An aspartate in a surface loop marked the binding site on the target, a DUF4274 domain-containing protein from Rhodobacterales. A helical minibinder of 75 residues was modelled against this site and then altered, each mutant being made from the best design so far, here called the working design. The structures were computed, and every effect on binding came from a prediction model's assessment of the interface rather than from measurement.

Target sequence: MIVQAGQPDTIIDWLTKQTPETWHRVVMTWNYDHEDKVLSWILTQEKCDKGTAARVFDVEGLGHWLGDDTLVRDPNHLCSIILNNWGRYGSCEFNHSPQDEKEILERTQKHMANGMYVGTPILEVVQYVGSRDAVSEFEAEDGKIVVAFDHWTKTNGIEITN

Starting binder sequence: MGIIQRLRAMTARASFKEDLDELRKILKKAEELLEVMESPEYGGFYTEAQRKKAKDLIERIKKDIRYLEELRANQ

Structure prediction before any mutation:
Amino acid sequence: MIVQAGQPDTIIDWLTKQTPETWHRVVMTWNYDHEDKVLSWILTQEKCDKGTAARVFDVEGLGHWLGDDTLVRDPNHLCSIILNNWGRYGSCEFNHSPQDEKEILERTQKHMANGMYVGTPILEVVQYVGSRDAVSEFEAEDGKIVVAFDHWTKTNGIEITN
Amino acid sequence: MGIIQRLRAMTARASFKEDLDELRKILKKAEELLEVMESPEYGGFYTEAQRKKAKDLIERIKKDIRYLEELRANQ
Repeated sequence: MIVQAGQPDTIIDWLTKQTPETWHRVVMTWNYDHEDKVLSWILTQEKCDKGTAARVFDVEGLGHWLGDDTLVRDPNHLCSIILNNWGRYGSCEFNHSPQDEKEILERTQKHMANGMYVGTPILEVVQYVGSRDAVSEFEAEDGKIVVAFDHWTKTNGIEITN
Repeated sequence: MGIIQRLRAMTARASFKEDLDELRKILKKAEELLEVMESPEYGGFYTEAQRKKAKDLIERIKKDIRYLEELRANQ
């Protein structure tokens, strides 16, 4: 079956048929330089896991969003979505560990002392640890660097055209 | 892990540490990356989303540099 590649809606169609475990593996292998529609979709799903959301926050929030007084007001930013939905995310504990936990905590607390993120779960998010492997059909490619969409198309025999 | 994402993380760390020299190095790398992304030879390997994210990163680094330069000028 041939599916037109490069379309976020095509990837999302595939994701609607997948498990939260597969969603987690997608965020673990995703190239975050791509547009954000696919990740936004995952983060708004009822069954999205805290481990999945914490991974996205570690990637997007800690290198860009944290401390930015303009981005914090954008409700469509991935980090805003995560903070607003954190209380309802699943507790499967999909695999995630924070990078450089001490430095990240210091940076977060400094911004909170200056009045940012009041009333949000940001301290829980930046400290979240999940230890369960997310097992799915979506396997890592033979030692090569793989973006989630390219891995999915190769595994499923789907040709990508521009 | 994408190159823009790595440069973003480096920027945030350098900005937190108020390391102007590191920010200037990162800015040069980001500008070189955007030049490649906009070139006739290599631009076709990148998307408009990637170009936009590179441009946004460059503007963020410039903003951080200006802020730190103003702080030092006022000391």

The aspartate, target Asp33, formed hydrogen bonds with the backbone of binder residues 3 to 5 at the start of helix 1. That helix ran on past target Gly63 and His64 towards Arg107 and Lys110, while binder helix 3 met the Asp33 loop and Asp68. All replacements below were made in the binder.

The first mutant was p.Ala12Tyr/p.Lys53Ser. Ala12 in helix 1 rested on target Gly63, and Lys53 in helix 3 lay against Asp33, hydrogen-bonded to the backbone of Tyr32 and His34, and formed a salt bridge with Asp36. The pair was predicted to be strongly deleterious, and the binder could not be placed reliably. Serine is too short to make the lysine's contacts, and tyrosine may have been too bulky beside the glycine.

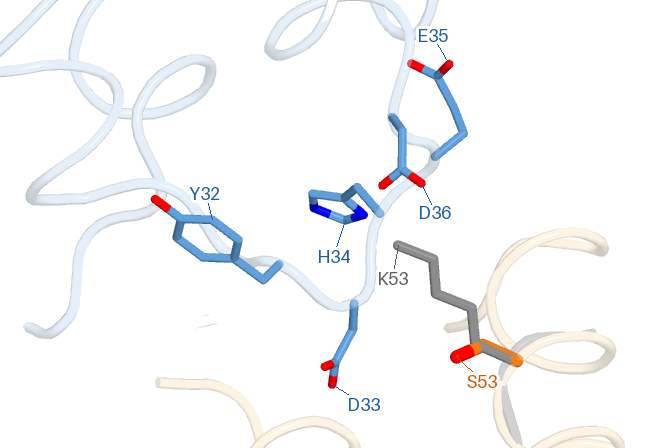
Position 53 in p.Lys53Ser, laid onto the earlier pose beside target Tyr32 to Asp36, with the old side chain gray, the new one orange and target residues blue. Only one of the repeated predictions is pictured each time, with dashes for its possible hydrogen bonds; only those that persist from model to model count as bonds in the text.

In p.Arg6Glu/p.Ala49Val, Arg6 of helix 1 had no lasting target contact, while Ala49 of helix 3 touched target Glu35. The prediction was beneficial, and this mutant became the working design. Val49 still met Glu35, Glu6 remained free, and binder Gln5 gained a hydrogen bond to the backbone of target Val59. Valine may have filled its space better, and losing a positive charge near the amino end of a helix may have steadied it.

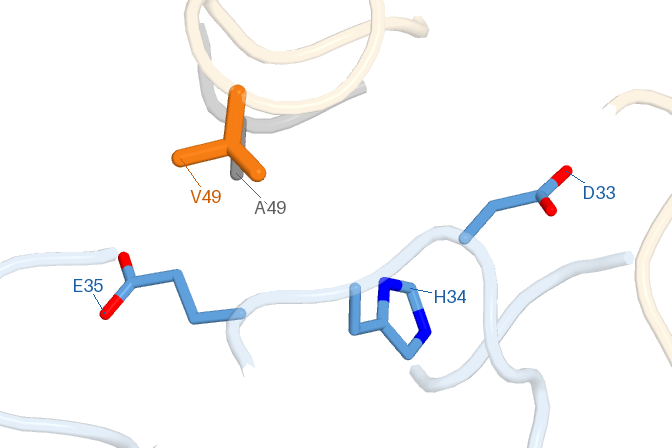
The p.Ala49Val replacement beside target Asp33, His34 and Glu35.

Next came p.Gln5Ile/p.Arg60His. Gln5 lay against target Tyr32 and Val59 and hydrogen-bonded to Asp33 and the Val59 backbone; Arg60, in helix 3, engaged target His64 and paired with Asp68. The combination was predicted to be neutral and was not adopted. Ile5 lost the bond to Val59 but kept the other contacts, and His60 merely leaned on His64. A new backbone hydrogen bond between binder Met1 and target Tyr32 may have offset the losses.

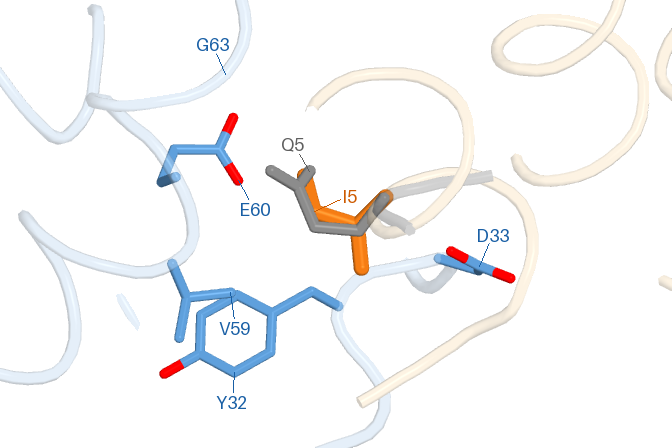
The p.Gln5Ile replacement among target Tyr32, Asp33, Val59, Glu60 and Gly63.

The mutant p.Ile4Asn/p.Arg13Tyr altered both Ile4, which covered target Asp33 and bonded to it through the backbone, and Arg13, which formed a salt bridge with target Glu103. A strongly deleterious effect was predicted. No dependable binding position emerged, so the cause was uncertain, although the mutant had given up both a nonpolar surface beside Asp33 and a charge facing an acidic patch.

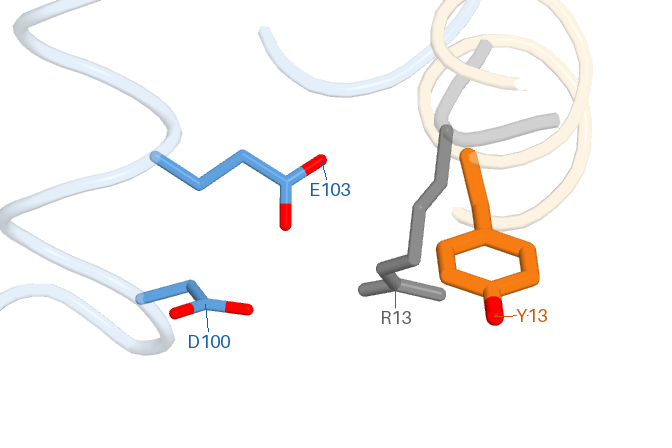
The p.Arg13Tyr replacement, laid onto the earlier pose near target Asp100 and Glu103.

With p.Gln5Leu/p.Arg8Trp, Gln5 was taken from its place against target Tyr32 and Val59, and Arg8 from its salt bridge with Glu60 and its contact with Gly63 and His64. These replacements were predicted to be deleterious. Leu5 lost touch with Val59, and Trp8 lay on Gly63 and His64 without pairing with Glu60. The added nonpolar bulk apparently did not repay the lost contacts.

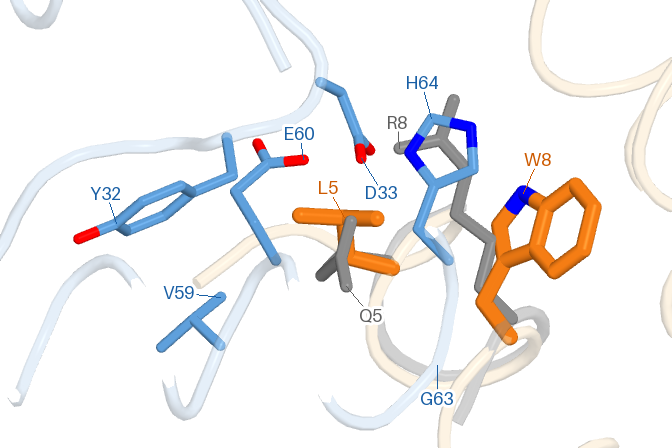
The p.Gln5Leu/p.Arg8Trp replacements with target Tyr32, Asp33, Val59, Glu60, Gly63 and His64.

Gly2, in the loop before helix 1, only grazed target Asn31 to Asp33, whereas Ile4 sat directly on Asp33. Replacing both, in p.Gly2Tyr/p.Ile4Lys, was predicted to be severely deleterious and left the binder's position unresolved. Lysine might seem a natural partner for aspartate, but a positive charge is poorly suited to a helix's first turn, and tyrosine may have crowded the loop.

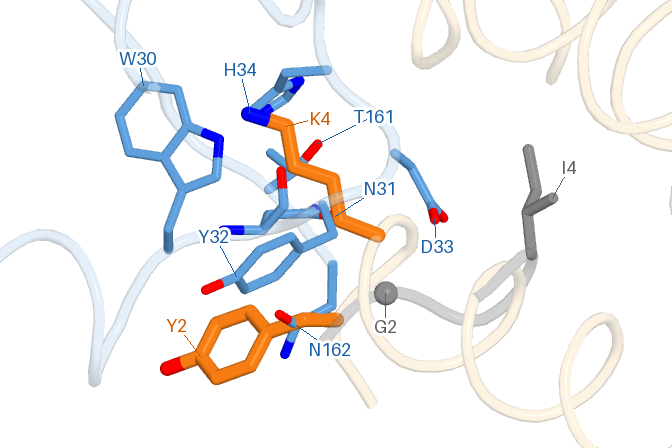
The p.Gly2Tyr/p.Ile4Lys replacements, laid onto the earlier pose near target Trp30 to His34, Thr161 and Asn162.

In p.Ile4Asn/p.Arg8Lys, the isoleucine on target Asp33 was exchanged along with the arginine that reached Glu60, Gly63 and His64. The predicted effect was again strongly deleterious, with no trustworthy complex. Since lysine preserved the charge at position 8, suspicion fell on the loss of Ile4, though arginine's length and flat end group might also have mattered.

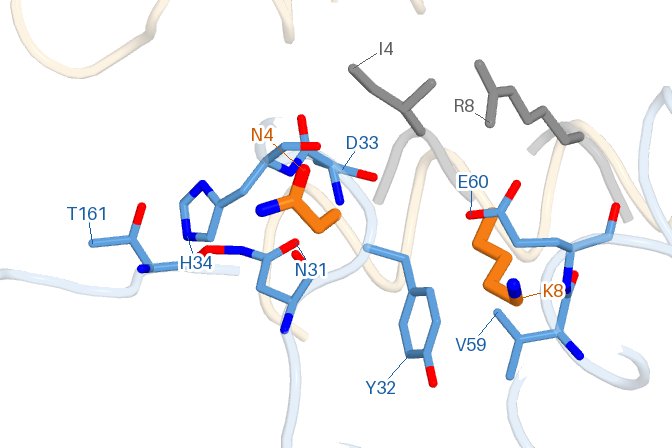
The p.Ile4Asn/p.Arg8Lys replacements, laid onto the earlier pose near target Asn31 to His34, Val59, Glu60 and Thr161.

The mutant p.Ala9Lys/p.Ser15Ala changed helix 1 at Ala9, which brushed target Leu62 and Gly63, and at Ser15, which had no persistent partner. It was predicted to be beneficial and became the working design. Lys9 reached out to hydrogen-bond with target Gln99 and form a salt bridge with Asp100, suggesting that a long, positive side chain suited this acidic region. Ala15 stayed clear of the target but may have helped by favoring the helix.

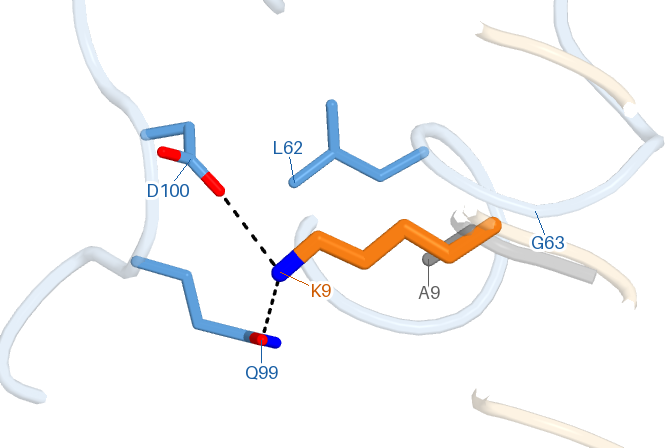
The p.Ala9Lys replacement with target Leu62, Gly63, Gln99 and Asp100.

In p.Ile4Pro/p.Phe16Thr, the residues removed were Ile4, on target Asp33, and Phe16, which lay across Glu106, Arg107 and Lys110. The prediction was strongly deleterious, and no reliable arrangement was found. Proline lacks the backbone amide hydrogen that an aspartate can accept, and threonine offers little surface to long side chains, so both ends of the contact may have suffered.

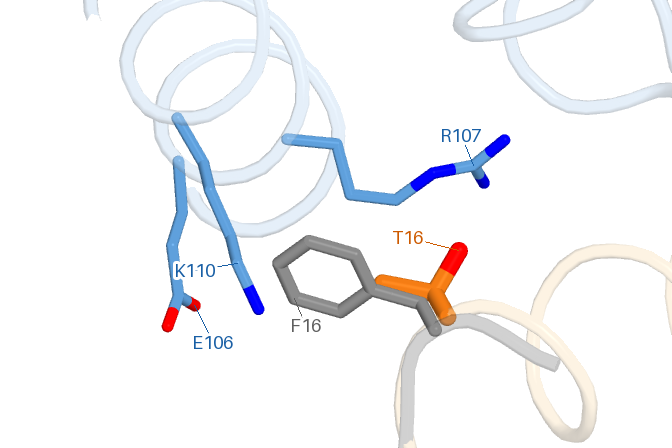
The p.Phe16Thr replacement, laid onto the earlier pose by target Glu106, Arg107 and Lys110.

By then Arg13 formed salt bridges with target Asp100 and Glu103, while Lys28 in helix 2 made no regular contact. Their replacement in p.Arg13Ser/p.Lys28Ala was predicted to be neutral, and the working design stood. Ser13 hydrogen-bonded to Glu103, and the backbone of binder Gly2 gained a bond to target Asn31. The arginine's charge therefore seemed dispensable, perhaps because Lys9 already served this patch.

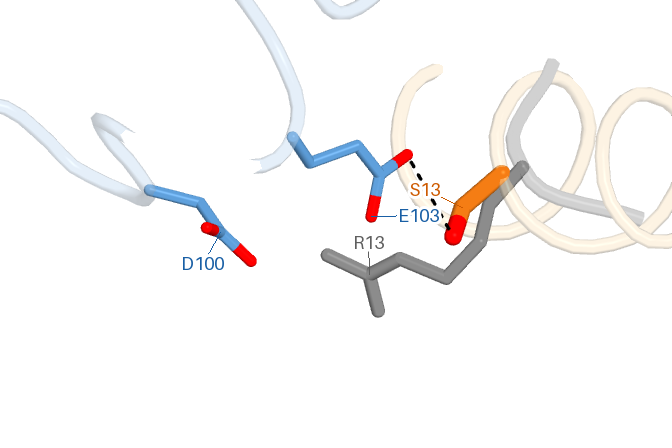
The p.Arg13Ser replacement facing target Asp100 and Glu103.

The pair p.Gly2Glu/p.Gln50Ser involved Gly2, at the fringe of target Asn31 to Asp33, and Gln50, which pressed on Asp33 from helix 3. It was predicted to be highly deleterious. Glu2 met Asn31 and bonded to the Tyr32 backbone, and Ser50 bonded to the Asp33 backbone, but binder Met1 left target Val59. The new hydrogen bonds may have been outweighed by poorer packing and an extra negative charge near an acidic loop.

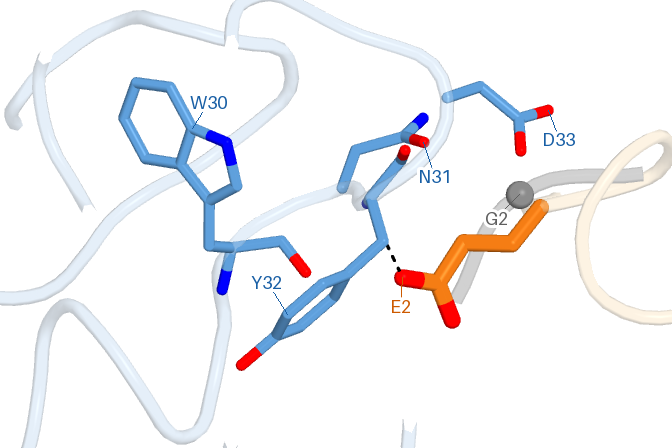
The p.Gly2Glu replacement beside target Trp30 to Asp33.

In p.Gly2Tyr/p.Arg8His, the same glycine was replaced together with Arg8, which now lay on target Gly63 and His64 without a salt bridge. A large deleterious effect was predicted. Tyr2 spread over target Asn31 to Asp33 and Val59, His8 kept the arginine's partners, and binder Ala12 settled on Gly63. However, binder Met1 lost its contact with Val59, and Gln5 its hydrogen bond there. A side chain at position 2 appeared to disturb its neighbors.

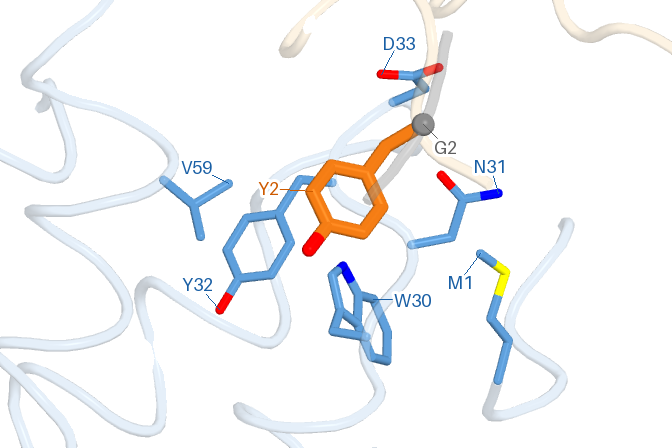
The p.Gly2Tyr replacement with target Met1, Trp30 to Asp33 and Val59.

The mutant p.Ala12Leu/p.Val49Ile enlarged Ala12, which lightly touched target Leu62 to His64 and Arg107, and Val49, which rested on Glu35. This was predicted to be deleterious. Leu12 met Leu62, but the binder shifted, Ile49 kept only a faint contact with the loop, and binder Arg13 parted from target Glu103. Despite new contacts elsewhere, the extra bulk seemed to have pushed the binder out of its preferred position.

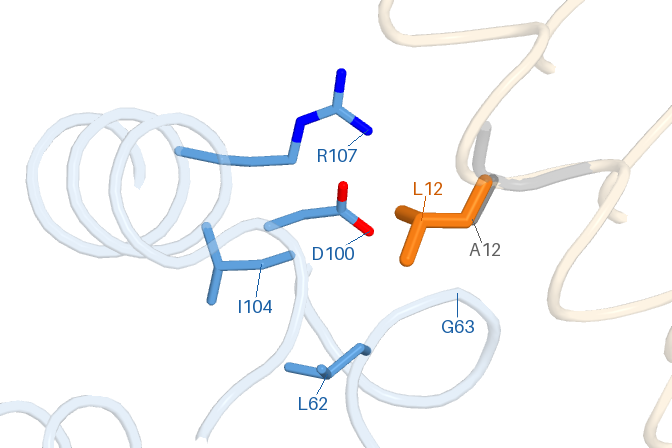
The p.Ala12Leu replacement near target Leu62, Gly63, Asp100, Ile104 and Arg107, with the old binder laid onto the new pose.

In p.Gln5His/p.Phe16Asn, Gln5 was exchanged at target Tyr32, Asp33 and Val59, and Phe16 at Glu106, Arg107 and Lys110. The predicted outcome was deleterious. His5 made hydrogen bonds to Tyr32, Asp33 and Glu60, yet Asn16 only skimmed Glu103. Binder Arg60 also lost its salt bridge with target Asp68 and approached the like charge of Arg107. Removing the aromatic ring probably loosened this end of the interface.

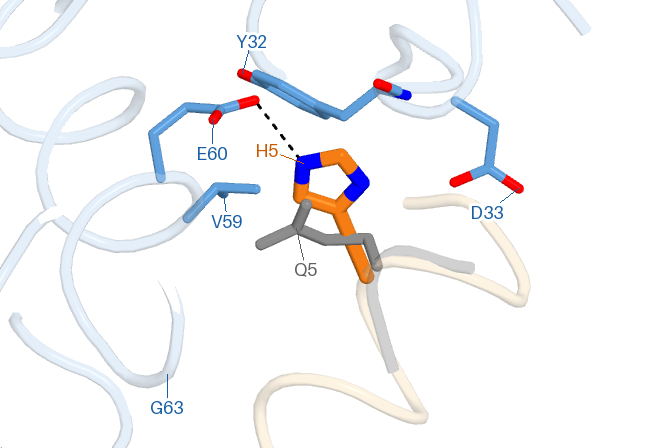
The p.Gln5His replacement among target Tyr32, Asp33, Val59, Glu60 and Gly63.

Both replacements in p.Gln50Met/p.Lys62Glu fell in helix 3, where Gln50 lay against target Asp33 and Lys62 had no stable partner. The mutant was predicted to be beneficial and was carried forward as the working design. Met50 kept the contact with Asp33, Glu62 made none, and binder Lys9 now also leaned on target Leu62. Methionine may have fitted the loop more snugly, though the contacts did little to explain the gain.

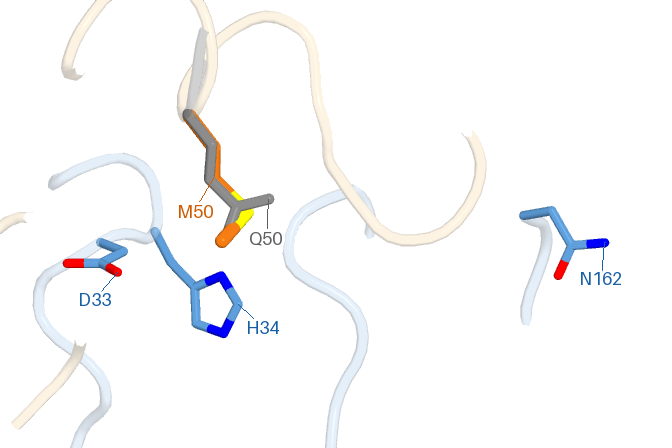
The p.Gln50Met replacement with target Asp33, His34 and Asn162.

The mutant p.Ile4Asn/p.Leu57Ser replaced Ile4, on target Asp33, and Leu57 of helix 3, which just reached target His64. It was predicted to be strongly deleterious. The contacts did not show why, since both new residues kept them and binder Lys9 and Arg60 even gained hydrogen bonds. Exchanging hydrophobic side chains for small polar ones may have weakened the binder's own packing.

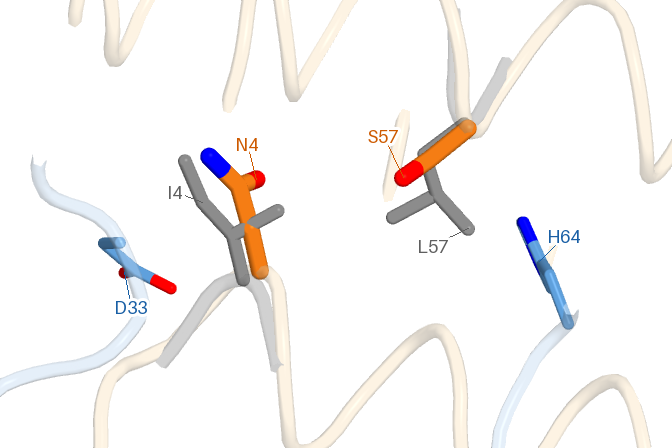
The p.Ile4Asn/p.Leu57Ser replacements with target Asp33 and His64.

In p.Arg8Ala/p.Lys53Arg, Arg8 was removed from target His64, and Lys53 from its network with Tyr32, Asp33, His34 and Asp36. The prediction was severely deleterious. Ala8 scarcely reached the target, while Arg53 kept the Asp36 salt bridge but bonded to the backbone of Asp33 in place of Tyr32. Lost cover over His64, or a poorer fit of the larger charged group in the loop, could have been responsible.

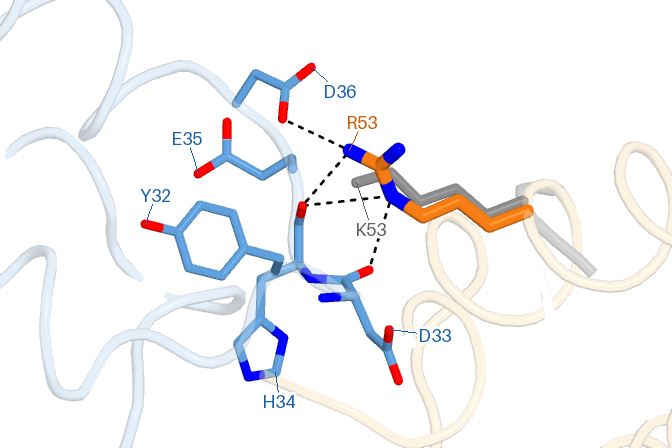
The p.Lys53Arg replacement beside target Tyr32 to Asp36.

The mutant p.Met1His/p.Lys29Glu altered Met1, which touched target Val59 and bonded backbone to backbone with Tyr32, and Lys29, a helix 2 residue without steady target contact. A deleterious effect was predicted, so the working design was retained. His1 preserved those contacts and also lay against Tyr32, while Glu29 remained free, leaving the decline unexplained by the contacts.

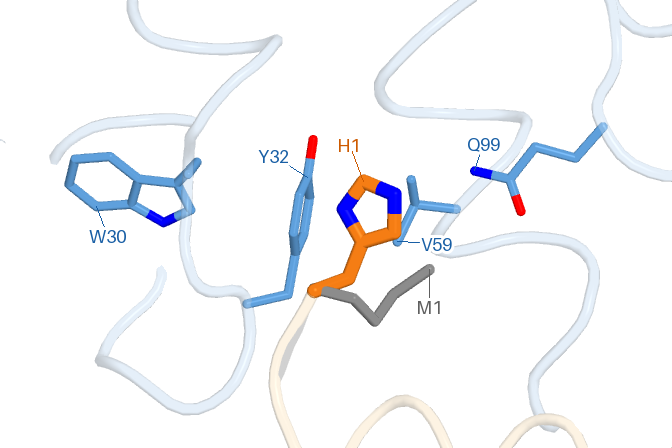
The p.Met1His replacement with target Trp30, Tyr32, Val59 and Gln99.

The best design overall thus carried p.Arg6Glu/p.Ala9Lys/p.Ser15Ala/p.Ala49Val/p.Gln50Met/p.Lys62Glu. Together these were predicted to be strongly beneficial relative to the start, and the interface was modelled with confidence.

Final binder sequence: MGIIQELRKMTARAAFKEDLDELRKILKKAEELLEVMESPEYGGFYTEVMRKKAKDLIERIEKDIRYLEELRANQ

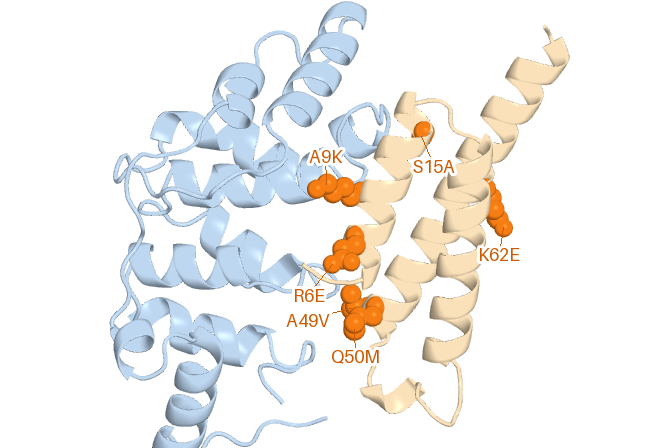
The final complex, with the target pale blue, the binder pale orange and side chains that differ from the start shown as orange spheres.

Because replacements came in pairs, the preferences at single positions remained inferences. The predictions favored a binder that presented the backbone of residues 3 to 5 to target Asp33, with glycine at position 2, hydrophobic Ile4, and Met1 and Gln5 against target Tyr32 and Val59. From helix 3, they favored modestly sized Val49 on Glu35, long, nonpolar Met50 on Asp33, and Lys53 reaching the loop backbone and Asp36. Along helix 1, they favored Arg8 over target His64, positive Lys9 towards Asp100, small Ala12, and aromatic Phe16 across Glu106, Arg107 and Lys110. The salt bridges of binder Arg13 and Arg60 appeared more negotiable. The changes to avoid were those that recurred in mutants predicted to be deleterious: a side chain at position 2, bulk at 12, a small polar residue at 16, and any tested departure from Ile4, Arg8 or Lys53.